Target, a bacterial helix-turn-helix domain-containing protein: MNEHEPWVSVEEVAKHLGIAKDTVYRWIESKSLPACRVGRLWKFKLSQVDAWIEAGGAADSDNEKVEP

Starting antibody Fv, numbered sequentially along each chain: VH: QVQLPESGPRLVKPSETLSLTCSVSGESINDPSRVYTWIRQHPGKGLEWIGNIMHLLGSDYSPSLKTRLTISIDTSKNQFYLRLNSATAADTAVYYCARDLQDYESGDDVNPNMYVWGQGTTVTVSS VL: DIVMTQSPLSLPVTPGEPASISCRSSQSLLFFDGENLLDWYLQKPGQSPQLLIYLASNRLSGVPDRFSGSGSGTYFTLKISRVEAEDVGVYYCMQLLETPDTFGQGTKVEIK

The two are predicted to dock like this:
């Protein structure tokens, strides 16, 4: 099933998650959204994005961090 | 209209640091979908890509310059910077800043404001 | 690094005649989505470079239709159907598939 999964753009991830493209870019840095860099482009596998969601990756992060 | 004026010293002595500023006007640099780039052109030569920076998403540097090169961004001043340590005469060039988008495709509505270059500034490295 | 090789490097033309510039890359520029990641720039005398053609064949808004881009994979062509005096300058192809972004050597187009 995942052996032939296409790489998708930021726009596809944004549609898939129901969020803005800007949020997708920010989550790469802030929440370690799984992404691969190809030249200047960011590419994703939706199965990895879904697994990251299911693991709580989109939640406000680290229960262990103290709010500044 | 987006504009990208370059500024900085026009004469740099060998071994000193070449430092340039690109001031971004007409848009906010606080948008990670934009790629801010330095390119240079040696006298009588073609274009050479130096490196880029994307807000929050990091930088890429030319392998030949990487050990001497820092590109940075200050979102509060709406500027990005070039710092090239240990300048030599080989660094004499016209320096351009430029802005592109990370994810454009043939189907996008592409207009002149999506690919912007500054006017260029000449830097001479000489004793 | 992807090496970009332009031909010719100097192209004297008579106004009203066609011009053709080629660009070869050391590896395919065809991306997964079917786009060729190659742009064409013109640097007019005393000016900064300006984009003409993006993704091999798409004219930027405001670029005259006498300019056309074509090609795929490793070989690309920029054509000017009828050269005008304002078309003089140096033309560059650039790949953006892999960092470092790399330019061809440039083709100087001038009126003979």
């Amino acid at each position: 099933m995942n052996e032939h999964e296409p790489w998708v753009s930021v726009e596809e991830v944004a549609k898939h998650l129901g969020i803005a493209k800007d949020t997708v870019y920010r989550w790469i840095e802030s929440k370690s959204l799984p992404a691969c860099r190809v030249g200047r482009l960011w590419k994703f596998k939706l199965s990895q994005v879904d697994a990251w969601i299911e693991a709580g990756g989109a939640a406000d992060s680290d229960n262990e961090k103290v709010e500044p | 209209q987006v504009q990208l004026p370059e500024s900085g010293p026009r004469l740099v002595k060998p071994s000193e640091t070449l430092s340039l500023t690109c001031s971004v006007s007409g848009e906010s640099i606080n948008d990670p979908s934009r790629v801010y780039t330095w390119i240079r052109q040696h006298p009588g030569k073609g274009l050479e890509w130096i490196g880029n920076i994307m807000h929050l998403l990091g930088s890429d540097y030319s392998p030949s310059l990487k050990t001497r090169l820092t590109i940075s961004i200050d979102t509060s001043k709406n500027q990005f910077y070039l710092r090239l340590n240990s300048a030599t005469a080989a660094d004499t060039a016209v320096y351009y800043c430029a802005r592109d988008l990370q994810d454009y495709e043939s189907g996008d509505d592409v207009n002149p404001n999506m690919y912007v270059w500054g006017q260029g500034t000449t830097v001479t490295v000489s004793s | 690094d992807i090496v970009m090789t332009q031909s010719p490097l100097s192209l004297p033309v008579t106004p009203g005649e066609p011009a053709s510039i080629s660009c070869r890359s050391s590896q395919s520029l065809l991306f997964f989505d079917g786009e060729n990641l190659l742009d064409w720039y013109l640097q007019k005398p005393g000016q900064s470079p300006q984009l003409l053609i993006y993704l091999a064949s798409n004219r930027l808004s405001g670029v005259p239709d006498r300019f056309s881009g074509s090609g795929s994979g490793t070989y690309f062509t920029l054509k000017i159907s009828r050269v005008e005096a304002e078309d003089v300058g140096v033309y560059y192809c650039m790949q953006l598939l892999e960092t470092p972004d790399t330019f061809g050597q440039g083709t100087k187009v001038e009126i003979k």

The target site spans a helical face bearing Y25, R26 and I28, a strand-and-loop stretch from R37 to K43, and nearby W7 and E11. All structures and binding effects here are model predictions, not experimental findings. Each candidate is compared with its parent, the best design so far.

Q: Is heavy-chain L56→F + L101→N worth synthesizing for tighter predicted binding?

A: Yes, likely worth it, and it becomes the parent. In CDR-H2, F56 lays a broader surface against target R26 and E29. In CDR-H3, L101 only grazed target R40, whereas N101 makes a backbone hydrogen bond to it. Heavy-chain D103 loses its salt bridge to target K21. Either change could account for the gain.

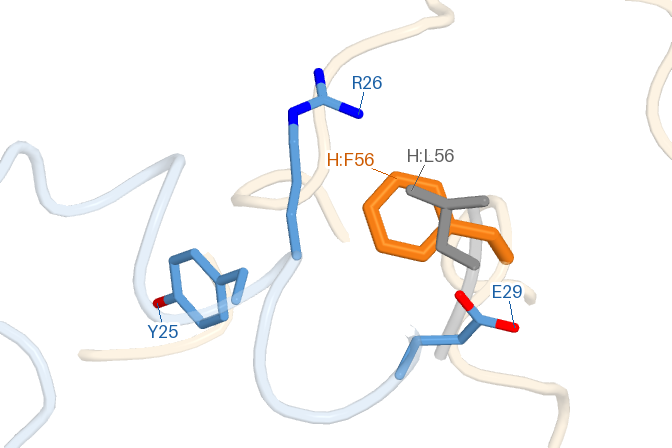
Heavy-chain L56→F beside target Y25, R26 and E29, with the old side chain gray, the new one orange and the target blue. These views use one predicted model apiece and draw its polar contacts as dashes; only those that persist from model to model count as bonds in the text.

Q: Does heavy-chain E105→D + light-chain L96→V reduce predicted affinity?

A: No, it seems steady, so the parent stays. In CDR-H3, E105 packed against target S9 and paired with target K43; the shorter D105 instead sits near the like-charged target E11. Position 96 in CDR-L3 skims target V38, G39 and R40 either way. The contacts do not explain why losing the salt bridge costs so little.

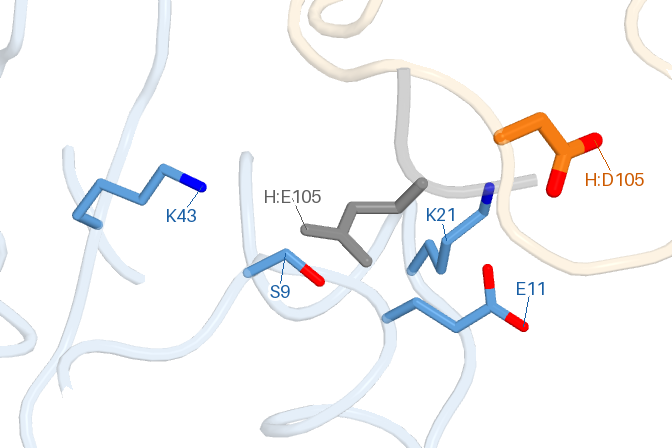
Heavy-chain E105→D with target S9, E11, K21 and K43.

Q: Does light-chain F32→S improve complementarity at the interface?

A: Yes, predicted binding improves, and the change is kept. This CDR-L1 residue trades packing against target W7 for a hydrogen bond to it. A small side chain may fit beside the tryptophan more easily than a second ring.

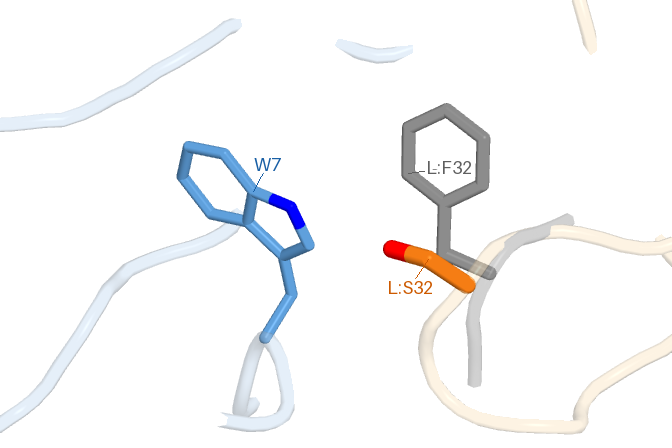
Light-chain F32→S beside target W7.

Q: What does heavy-chain D60→P do to predicted affinity?

A: It reduces it, and the change is dropped. In CDR-H2, D60 forms a salt bridge with target R37, which proline cannot do. The variant's placement is too uncertain to describe its contacts.

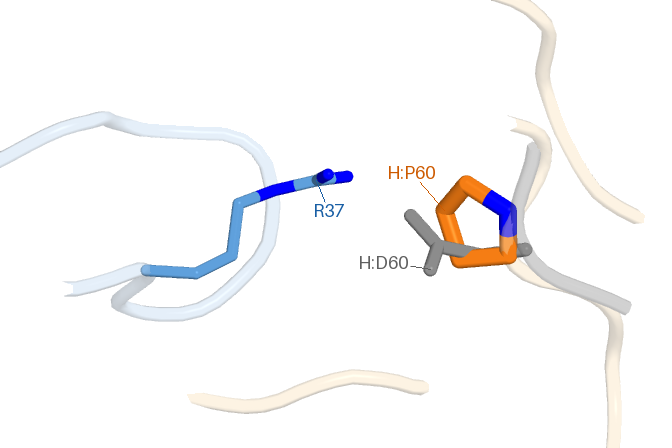
Heavy-chain D60→P with target R37.

Q: Is light-chain T99→A an improvement over the parent?

A: No, it is predicted to be on par and is set aside. Packing between this CDR-L3 residue and target G39 fades to a graze, and heavy-chain P32 leaves target R26. Neither contact appears essential.

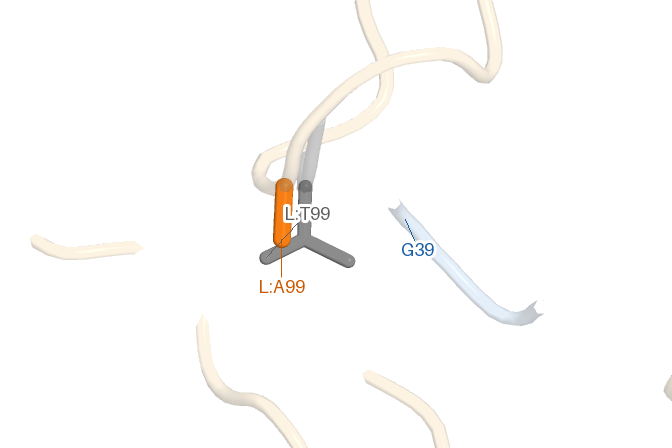
Light-chain T99→A near target G39.

Q: Is heavy-chain Q102→N worth making for tighter predicted binding?

A: Yes, probably, and it is the new parent. This CDR-H3 residue still packs against target Y25 and W42, but its hydrogen bond moves from W42 to Y25. The shorter amide may suit this aromatic patch better. Elsewhere, heavy-chain Y115 gains a hydrogen bond to target R40, heavy-chain D31 escapes the like charge of target D22, and heavy-chain P32 loses packing on target D22 and R26.

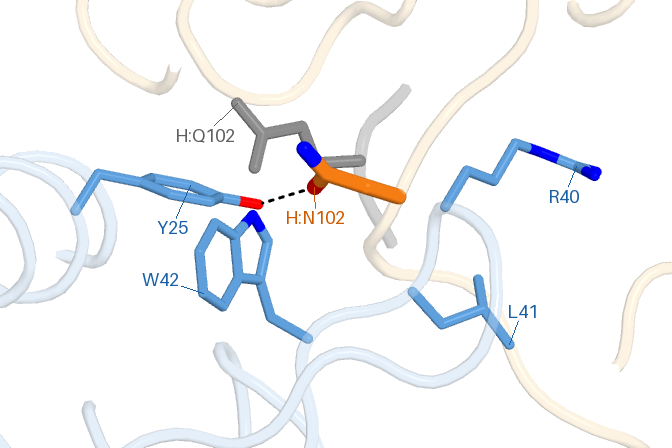
Heavy-chain Q102→N among target Y25, R40, L41 and W42.

Q: Does light-chain L97→F lower predicted affinity?

A: No, it seems steady, and the parent stands. Both residues at this CDR-L3 position hydrogen-bond to target G39, backbone to backbone, which probably explains why the side chain matters little.

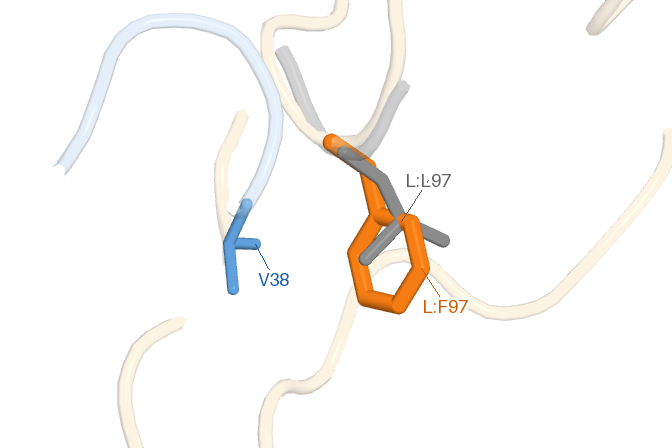
Light-chain L97→F near target V38.

Q: Does heavy-chain G107→E improve the fit to the target?

A: No, predicted binding is unchanged, so G107 stays. Neither residue at this CDR-H3 position makes lasting contact with the target, leaving the added charge without a partner there.

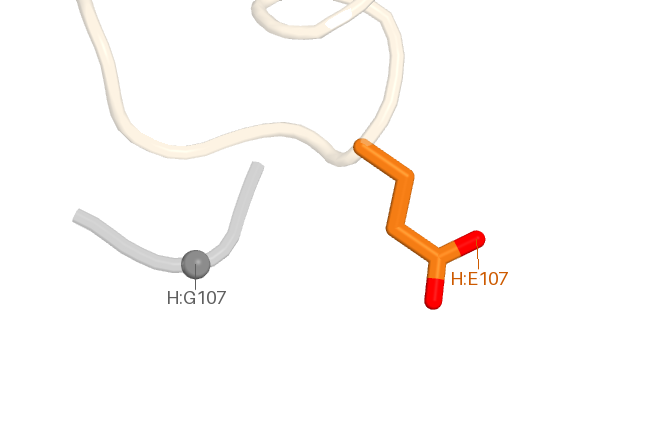
Heavy-chain G107→E, with the old binder laid onto the new pose and no target residue close enough to draw.

Q: How does light-chain S32→G + L37→Y affect predicted affinity?

A: It raises it, and both CDR-L1 changes carry forward. G32 gives up the hydrogen bond to target W7 and now only brushes it. Y37 packs against target V38 and L41, which leucine hardly reached. Covering that hydrophobic patch is a plausible benefit, though the two effects cannot be separated.

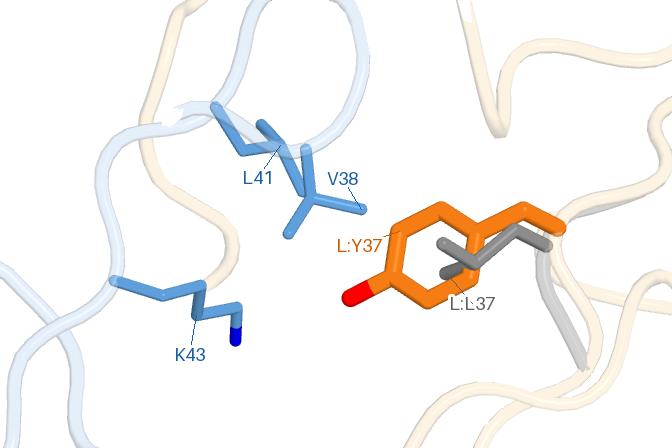
Light-chain L37→Y with target V38, L41 and K43.

Q: Does heavy-chain L57→V improve on the parent?

A: No, it is a predicted step backward and is discarded. In CDR-H2, L57 spans target Y25, I28 and W42, but the shorter valine reaches only W42. Neighboring F56 also loses target Y25 and R26. New contacts from heavy-chain D103 and light-chain D33 and Y37, to target V10, W7 and K43 respectively, apparently do not compensate.

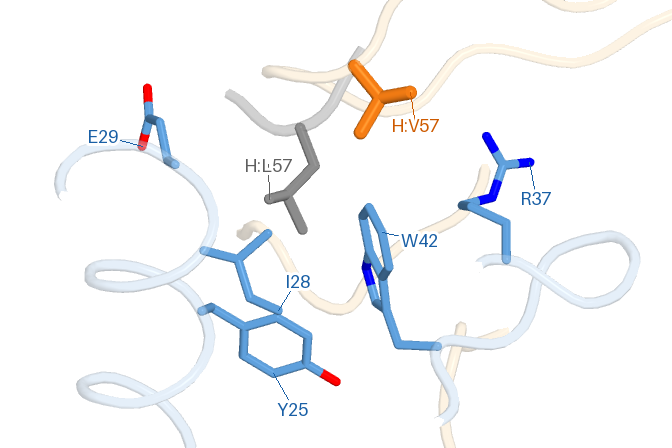
Heavy-chain L57→V with target Y25, I28 and W42.

Q: Is heavy-chain N102→D worth synthesizing for tighter predicted binding?

A: No, it probably binds worse, so N102 stays. Aspartate keeps the hydrogen bond and packing with target Y25 but loses target W42. The two side chains are similar in size, suggesting that a charge is less welcome than a neutral amide beside these rings.

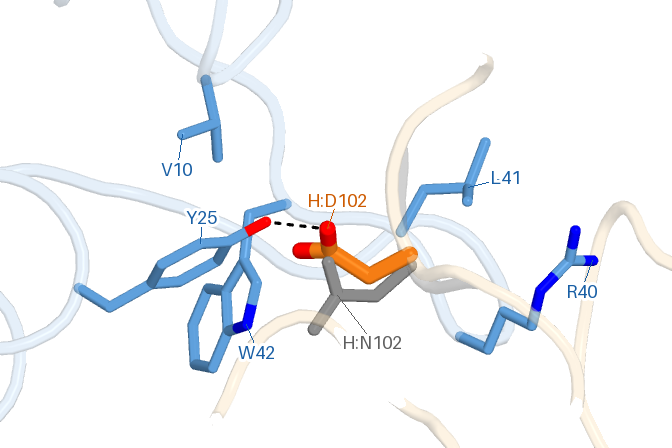
Heavy-chain N102→D among target V10, Y25, R40, L41 and W42.

Q: Does heavy-chain D60→G reduce predicted affinity?

A: Yes, it seems to decrease, and the parent stays. Glycine loses the salt bridge to target R37 and makes no lasting contact in its place. Since proline also fared worse, the missing carboxylate is the likely common cause.

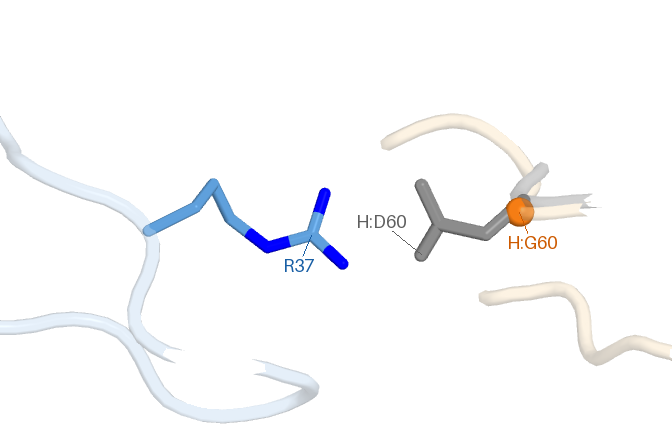
Heavy-chain D60→G with target R37.

Q: Does light-chain F31→D improve complementarity?

A: No, predicted binding worsens sharply, and the change is rejected. In CDR-L1, F31 packs against target W7 and V38, while aspartate only grazes V38. A small, charged group probably cannot replace the ring on this nonpolar surface.

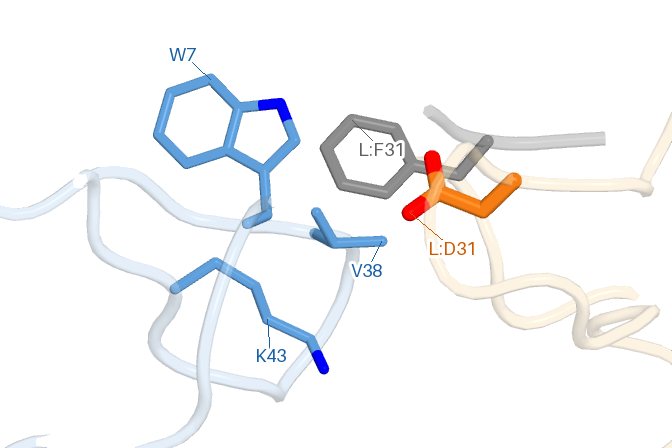
Light-chain F31→D with target W7, V38 and K43.

Q: What does heavy-chain Y115→N do to predicted affinity?

A: It leaves it about the same, so Y115 remains. This CDR-H3 position loses its hydrogen bond to target R40, and heavy-chain E105 comes near the like-charged target E12. The bond may be dispensable because other CDR-H3 residues also engage that arginine.

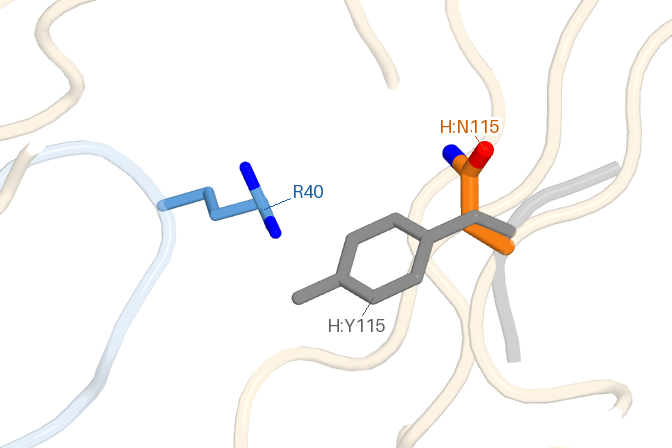
Heavy-chain Y115→N with target R40.

Q: Is light-chain T99→V an improvement over the parent?

A: No, it is modelled as on par and is not kept. By now T99 has no stable target contact, and valine makes none either. As with alanine, the threonine hydroxyl seems unnecessary.

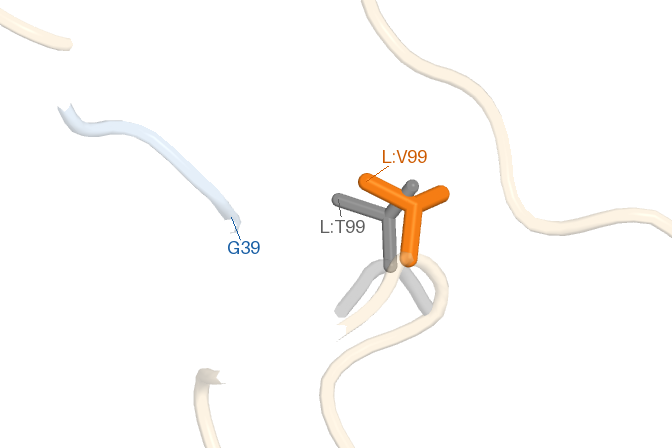
Light-chain T99→V with target G39.

Q: Is heavy-chain D60→N + S106→H worth making for tighter predicted binding?

A: No, it likely binds worse, and neither change is kept. Neutral N60 only brushes target R37, with no salt bridge. In CDR-H3, H106 loses serine's faint contact with target E11. The earlier substitutions at 60 point to the lost charge, though histidine may contribute.

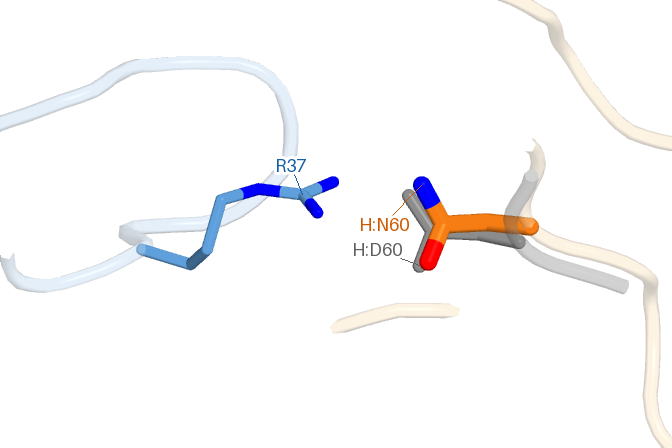
Heavy-chain D60→N with target R37.

Q: Does light-chain L96→T + E98→D lower predicted affinity?

A: No, it seems steady, and the parent stands. Before and after, these CDR-L3 residues only skim the target: position 96 at V38, G39 and R40, and position 98 at G39. Such marginal contacts probably offer little to gain or lose. Heavy-chain E105 again approaches target E12.

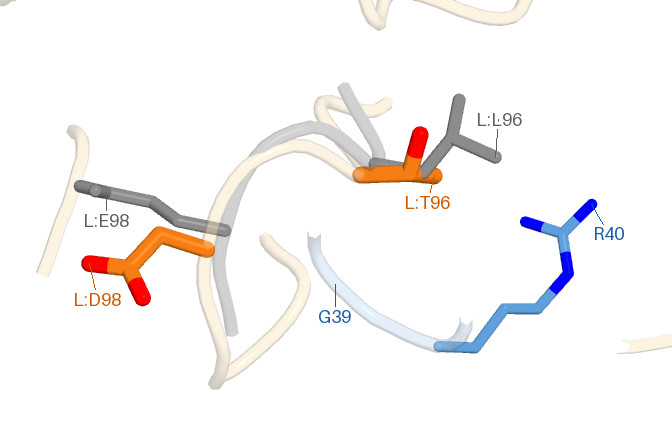
Light-chain L96→T + E98→D near target G39 and R40.

The best design overall carries heavy-chain L56→F + L101→N + Q102→N and light-chain F32→G + L37→Y. It is predicted to bind far better than the start, with moderate confidence in the modelled interface.

Final sequence: VH: QVQLPESGPRLVKPSETLSLTCSVSGESINDPSRVYTWIRQHPGKGLEWIGNIMHFLGSDYSPSLKTRLTISIDTSKNQFYLRLNSATAADTAVYYCARDNNDYESGDDVNPNMYVWGQGTTVTVSS VL: DIVMTQSPLSLPVTPGEPASISCRSSQSLLFGDGENYLDWYLQKPGQSPQLLIYLASNRLSGVPDRFSGSGSGTYFTLKISRVEAEDVGVYYCMQLLETPDTFGQGTKVEIK

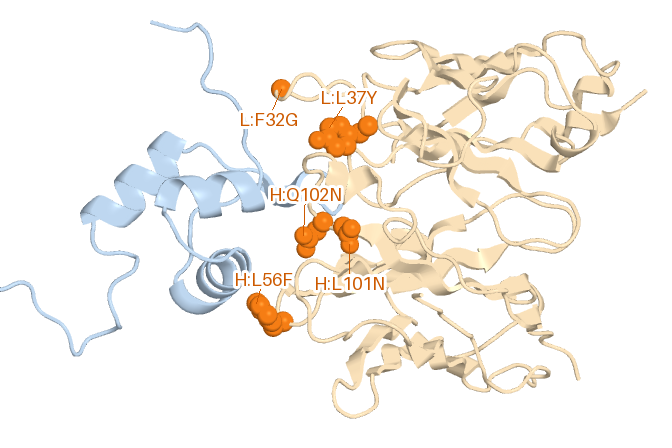
The final complex, with the target pale blue, the binder pale orange and side chains that differ from the start as orange spheres.

The predictions favor a binder that covers the target's nonpolar patches and pairs with its R37. On the heavy chain, that means leucine's reach at 57 across target Y25, I28 and W42, a short neutral amide at 102 against target Y25 and W42, and an acid at 60. On the light chain, it means an aromatic ring at 31 against target W7 and V38, with a small residue at 32. Heavy-chain F56 and N101 and light-chain Y37 also belong to the favored design, although each arrived in a paired change.

The predictions disfavor shortening heavy-chain L57, removing the charge of heavy-chain D60, or placing aspartate at heavy-chain 102 or light-chain 31. The changes tried at light-chain 96 to 99 and heavy-chain 105, 107 and 115 offer little either way.